# Fitting a minibinder to a DUF507 family protein

Let's begin with the surface our binder covers. The target, a DUF507 family protein from a Deltaproteobacteria bacterium, presents two helices lined with leucine, valine and phenylalanine, bordered by loops and charged side chains. An 84-residue minibinder lies across them, using its second and third helices and the connecting loop.

The target sequence is: MGTMRPSAAQLQRVAELLAKRLVAADVLTLDAPEEAVKARFAALLARNFEEEAEIEREAAAEAERVVRRGAPGVRREELDLRRVEQLVKQRIAERRGFAL

Our starting binder is: MSEKEKKKWEKILKQFAEQAKEVVPAKKKRSKDGNNESVELVIKIVKKSFDIVPEKTVKPISAKKLKRIFLQLFLELLEAFKKE

This is the structural model for those sequences.
Amino acid sequence: MGTMRPSAAQLQRVAELLAKRLVAADVLTLDAPEEAVKARFAALLARNFEEEAEIEREAAAEAERVVRRGAPGVRREELDLRRVEQLVKQRIAERRGFAL
Amino acid sequence: MSEKEKKKWEKILKQFAEQAKEVVPAKKKRSKDGNNESVELVIKIVKKSFDIVPEKTVKPISAKKLKRIFLQLFLELLEAFKKE
């Protein structure tokens, strides 16, 4: 599953709505041109999605290695690739300081 | 700032995500193929939007107002992505 990604057009639309709603609610005060703020929001979101995908790929690869090797003291019937992948993903994200 | 407010907001976002799964008009018990994936994407985007908004550029606001802003963002994105 870890490949659900918005398109560039979707990210631009999100950035527009996010900036518009925060400014309209008087939560965000713009001290830069609105287009620059939108571009920044879009870039931050894109990078966040990219980093999560990197973490997911890394976790999938490591989880496969763990399941293939087996773990000492852990039976094969106790190894679930999806569960191992989820645990490894959380560990990698924590190591990077990335919020899932 | 306010790590306590961040944790409150994260809890509110999780509650909204659960409610969003129920608010999707599943009146007919149709499979969750296309709509479920769009809803999941929008939920993920809204969560990430909260994470990327800088604390230093955001004025202090009540949890109720913040909830309303992101709920409205969620609904607008859900509608916008249906047309794509």

Every structure and binding outcome here is a computed prediction, untested in the laboratory. We make each variant from the best design so far, the reference, and compare the two.

## 1. Early helix 3

K65L, I69M and Q72I together are predicted to diminish binding sharply. In the reference, binder Lys65 hydrogen-bonds to the backbone of target Ala25, binder Ile69 rests against that alanine, and binder Gln72 grazes target Arg21. Leucine cannot supply that hydrogen bond, which may matter, but the variant has no reliable bound structure to inspect.

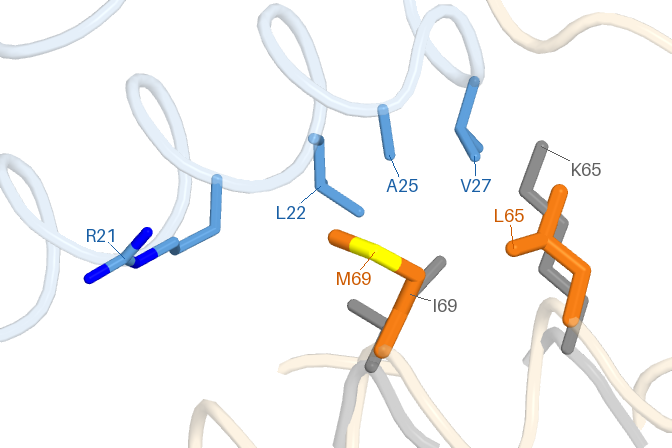
I69M and K65L near target Arg21, Leu22, Ala25 and Val27, with old side chains gray, new ones orange and target residues blue. The close-ups each come from a single predicted structure, whose polar contacts are dashed; the text follows the consensus of the predictions, so the two can differ.

## 2. Helix 2 and the loop

With L41M and V58A, computed binding goes down. Binder Leu41 sits against target Met4, Pro6 and Phe49, and the loop's Val58 against target Val27. Flexible methionine and short alanine may fit these spots less snugly, though the variant's placement is uncertain.

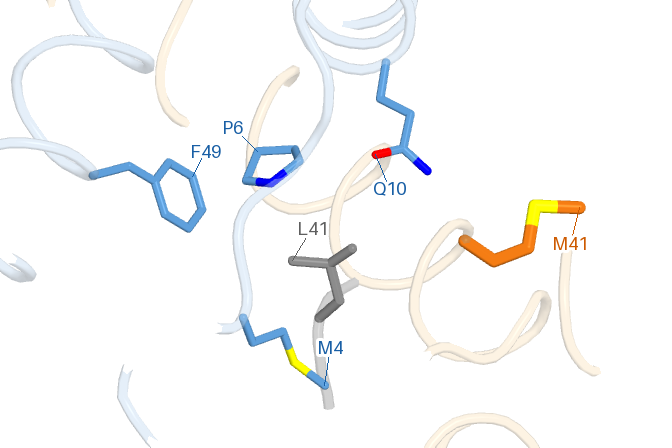
L41M, overlaid on the reference pose, beside target Met4, Pro6 and Phe49.

## 3. Polar positions on both helices

Next come E40S, Q72S and E76I, and the modelled interaction gets much weaker. Binder Glu40 touches target Met4, while on helix 3 Gln72 brushes target Arg21 and Glu76 forms a salt bridge with it. The variant cannot be placed confidently, but leaving that arginine without an acidic partner is a plausible cost.

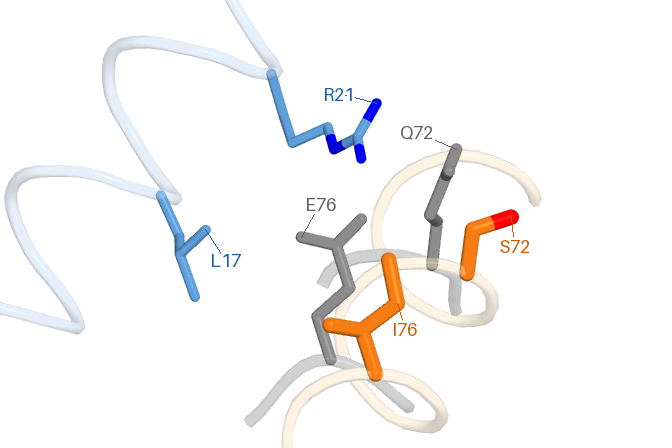
E76I and Q72S, overlaid on the reference pose, near target Leu17 and Arg21.

## 4. The binder's C-terminal stretch

E76G, F81S and E84T send computed binding far down. We again remove the salt bridge to target Arg21, along with the binder's Phe81 ring, which lies against target Gln10; binder Glu84 only skims that glutamine. Glycine also tends to loosen helices. Without a dependable model, we cannot separate these costs.

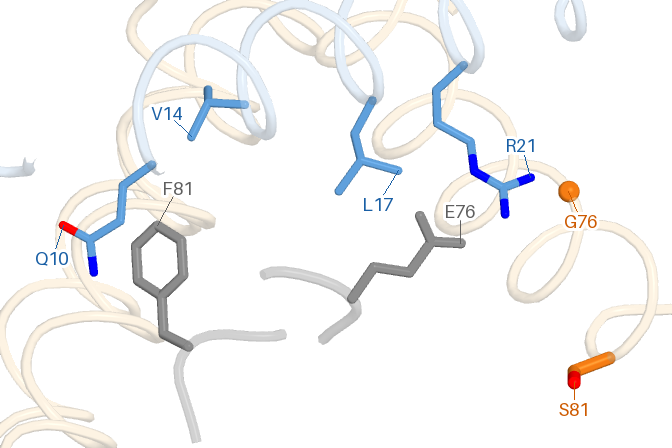
F81S and E76G, overlaid on the reference pose, with target Gln10, Val14, Leu17 and Arg21.

## 5. A loop serine and a helix 3 glutamine

S31A with Q72E leaves predicted binding about the same. Binder position 31 has no lasting target contact either way. The new Glu72 turns a glancing touch on target Arg21 into a salt bridge, perhaps adding little because binder Glu76 already pairs with it. Our starting design remains the reference.

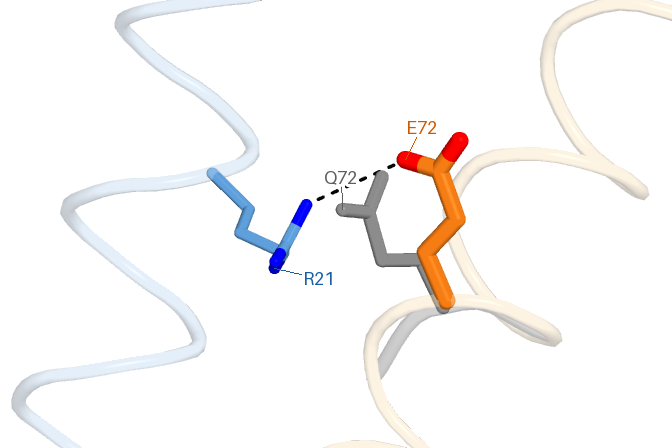
Q72E beside target Arg21.

## 6. Neighbours on helix 3

When we combine E76R and L77F, the modelled interaction weakens greatly. Binder position 76 now offers target Arg21 a like charge, and a bulky ring replaces the leucine that fits against target Val14 and Leu17. Repulsion and crowding are both reasonable suspects, although no trustworthy arrangement emerges.

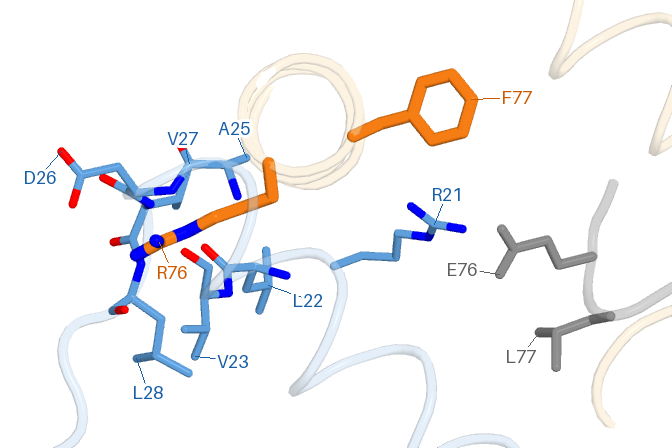
L77F and E76R, overlaid on the reference pose, with target Arg21, Leu22, Ala25 and Val27.

## 7. Along helix 2 into the loop

K48R, I52L, K56Y and V58D are predicted to boost binding. Binder Arg48 keeps lysine's hydrogen bond to target Asn48, salt bridge to Glu52 and contact with Phe49, and also reaches target Phe98. Binder Leu52 holds target Leu44 and Leu45 but lets go of Phe41.

The new Tyr56 leans on target Leu44, where lysine had no steady partner, and binder Asp58 trades contact with target Val27 for a hydrogen bond to Thr29. Wider coverage may outweigh losses such as binder Lys59's backbone hydrogen bond to target Val27. No mutation earns sole credit, and we carry all four forward.

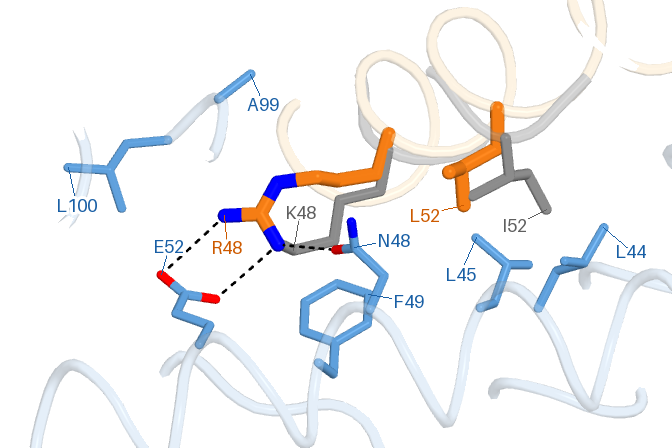
K48R and I52L among target Leu44, Leu45, Asn48, Phe49 and Glu52.

## 8. Helices 1 and 3

With L13W and Q72E, the modelled interaction gets stronger. Binder position 72 goes from resting on target Arg21 to forming a salt bridge with it, while position 13 makes no steady target contact before or after. Elsewhere, binder Tyr56 gains backbone hydrogen bonding to target Thr29.

Q72E made little difference in variant 5, so the altered background or an indirect effect of tryptophan may contribute; the contacts don't settle it. Both mutations join the reference.

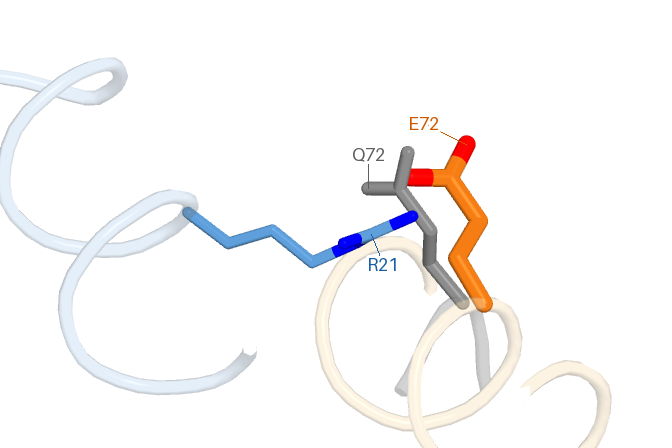
Q72E next to target Arg21.

## 9. Two rings and the terminus

Y56N, F70V and E84L are expected to diminish binding severely. In our reference, binder Tyr56 lies against target Leu30, Phe41 and Leu44 and hydrogen-bonds to Arg40, while binder Phe70 covers target Leu18. The terminal Glu84 hardly reaches target Gln10. Removing both rings probably sacrifices hydrophobic contact, though the resulting geometry is unclear.

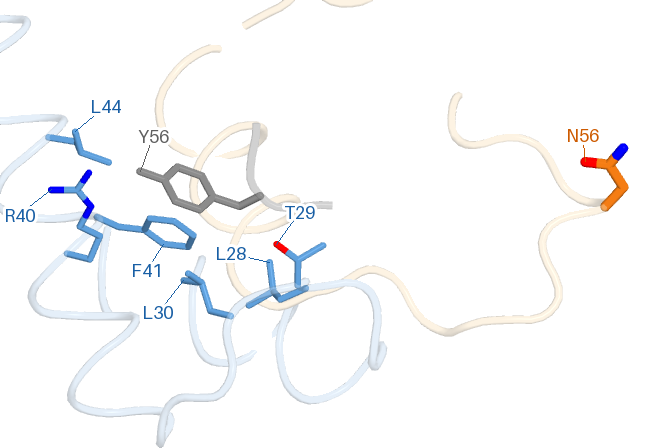
Y56N, overlaid on the reference pose, near target Thr29, Leu30, Arg40, Phe41 and Leu44.

## 10. Across both contact helices

Computed binding falls steeply with K44E, R48F, E72I and L77I. Binder positions 44 and 48 lose their salt bridges to target Glu52, although the new Phe48 finds target Leu44 and Leu45. Binder Ile72 touches target Arg21 without pairing its charge, and Ile77 keeps target Val14 but loses Leu17. The new nonpolar contacts apparently cannot replace the charge pairs.

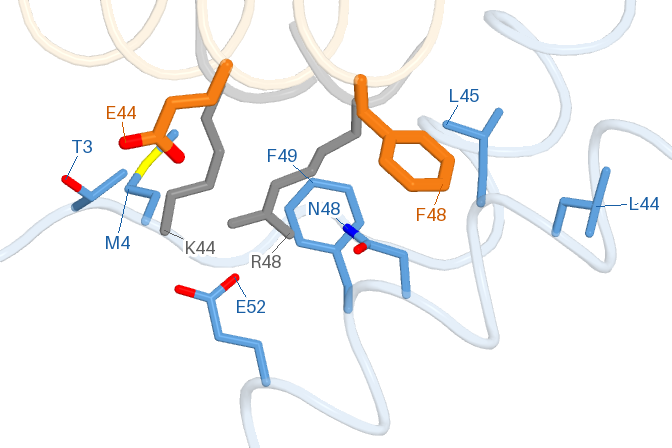
R48F and K44E with target Leu44, Leu45, Asn48, Phe49 and Glu52.

## 11. Two binder glutamates

After E55K and E76Y, computed binding holds roughly steady. Position 55, on binder helix 2, has no stable target contact in either form. On helix 3, Tyr76 retains contact with target Leu17 but gives up the salt bridge to Arg21. Binder Glu72 is now available to that arginine, which may make the loss tolerable. We keep the reference.

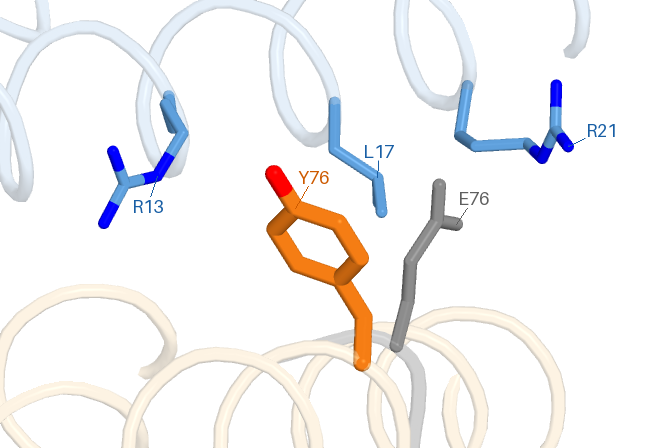
E76Y near target Arg13, Leu17 and Arg21.

## 12. From helix 2 to helix 3

K44E, R48A, T57V and I69W make the modelled interaction far weaker. Both binder partners of target Glu52 disappear again. We also alter the loop's Thr57, which touches target Val27, and put a large ring where binder Ile69 meets target Arg21 and Leu22. The charge changes echo variant 10, but here the binder's position is too uncertain to read.

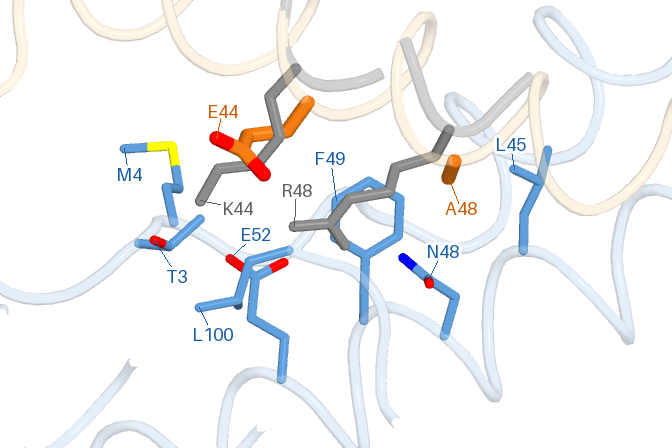
R48A and K44E near target Asn48, Phe49 and Glu52.

## 13. Binder position 48 and the loop

R48Y, K59M and I61V are predicted to diminish binding. Binder Tyr48 still contacts target Asn48, Phe49 and Phe98, but offers target Glu52 a hydrogen bond in place of a salt bridge. Binder Met59 loses lysine's salt bridge to target Asp26, while Val61 stays on target Val27. Lost charge pairing is again a likely explanation.

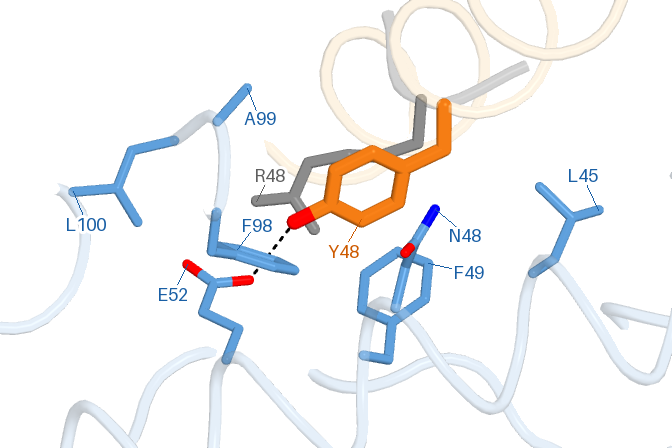
R48Y among target Asn48, Phe49, Glu52 and Phe98.

## 14. The middle of the interface

With R48E, S49D, V53I and I69L, computed binding drops a long way. On binder helix 2, Glu48 would face target Glu52 with a like charge, and Asp49 would put a charge where serine skims the target's hydrophobic Val14, Leu18 and Leu45. The swaps at binder positions 53 and 69, near target Leu22, look milder, but we have no convincing complex to check.

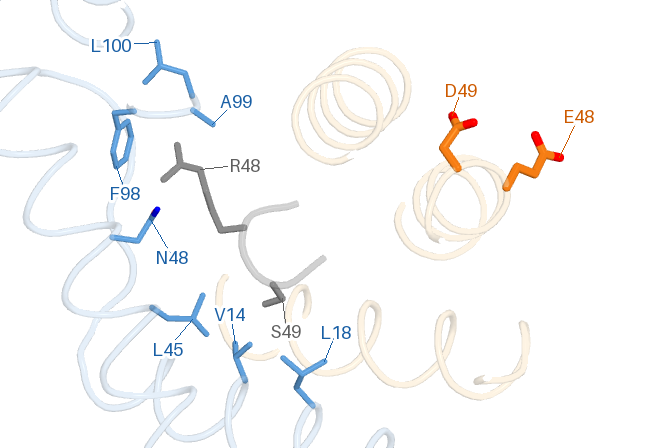
R48E and S49D, overlaid on the reference pose, with target Val14, Leu18, Leu45 and Asn48.

## 15. Two charges on helix 2

For K44F with E55R, the prediction is a large loss of binding. Binder Lys44 lies along target Phe49 and pairs with Glu52; phenylalanine does neither, touching target Met1 instead. Binder position 55 still lacks steady target contact and took a positive charge in variant 11, so K44F is the likelier cause.

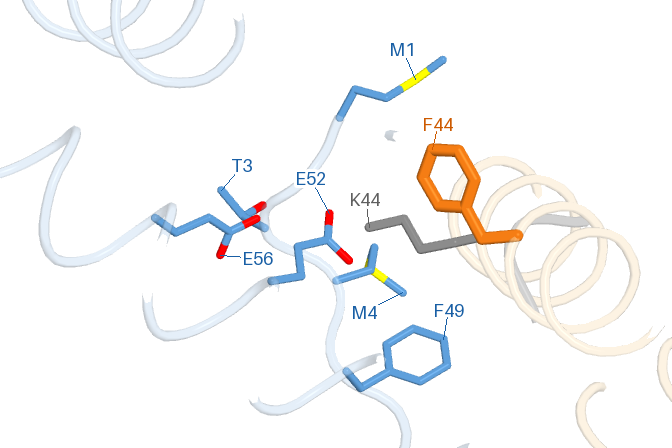
K44F with target Met1, Phe49 and Glu52.

## 16. The hydrophobic face of helix 3

Now take I69L, L73F and L77I: computed binding goes up. Binder Phe73 spans target Leu17 and Leu18, where leucine reached only Leu17. Binder Leu69 keeps target Arg21 and exchanges Leu22 for Ala25, while Ile77 preserves contact with target Val14 and Leu17.

Binder Ser49 and Phe50 also settle against target Leu18, although binder Tyr56 loses its backbone bonding to target Thr29. Fuller burial of that leucine may explain the gain, but no mutation is tested alone. All three enter the reference.

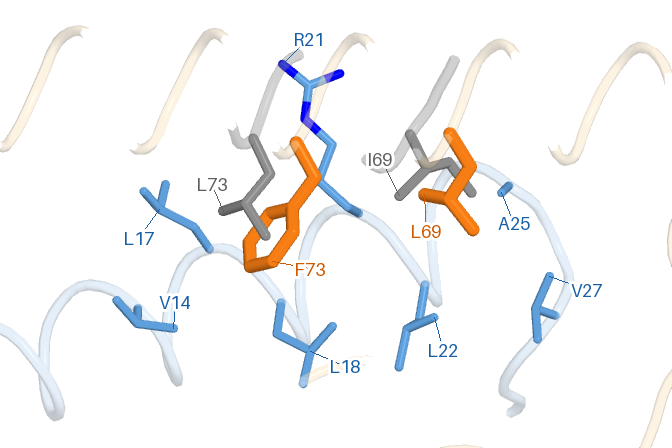
I69L and L73F against target Leu17, Leu18, Arg21, Leu22 and Ala25.

## 17. Early helix 2 and late helix 3

E37R, I77V and F81M leave the modelled interaction essentially unchanged. Binder Arg37 makes fuller contact with target Met4 than glutamate does. Binder Val77 loses target Leu17, and Met81 keeps target Gln10 but loses Val14. These gains and losses may cancel, and the reference stands.

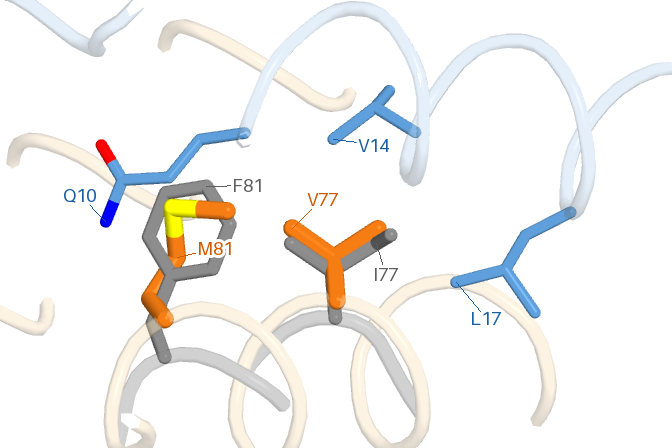
F81M and I77V beside target Gln10, Val14 and Leu17.

## What this target wants

The best design is variant 16, predicted to bind far better than the start, with a confidently modelled interface. It carries L13W, K48R, I52L, K56Y, V58D, I69L, Q72E, L73F and L77I.

Its sequence is: MSEKEKKKWEKIWKQFAEQAKEVVPAKKKRSKDGNNESVELVIKIVKRSFDLVPEYTDKPISAKKLKRLFLEFFLEILEAFKKE

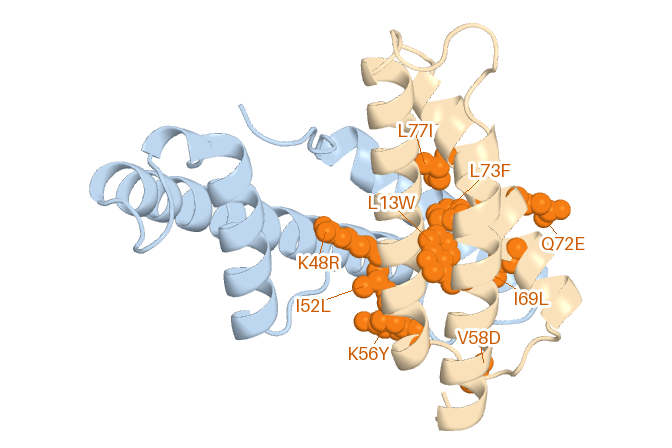
The final complex, with the target pale blue, the binder pale orange and side chains that differ from the start as orange spheres.

Because the mutations come in groups, our lessons about individual positions are inferences. The predictions favor a hydrophobic centre: binder Ile45, Phe50, Leu52, Val53, Phe73 and Ile77 covering the target's two helices. Around it, they favor binder Tyr56 against target Arg40, Phe41 and Leu44, and an aliphatic side chain at binder position 69.

At the rim, they favor complementary charges: binder Lys44 and Arg48 for target Glu52, binder Lys59 for target Asp26, and glutamate at binder position 72, 76 or both for target Arg21. They argue against stripping or reversing those charges, placing an acid at binder position 49, or shrinking the rings at binder positions 56 and 70 together.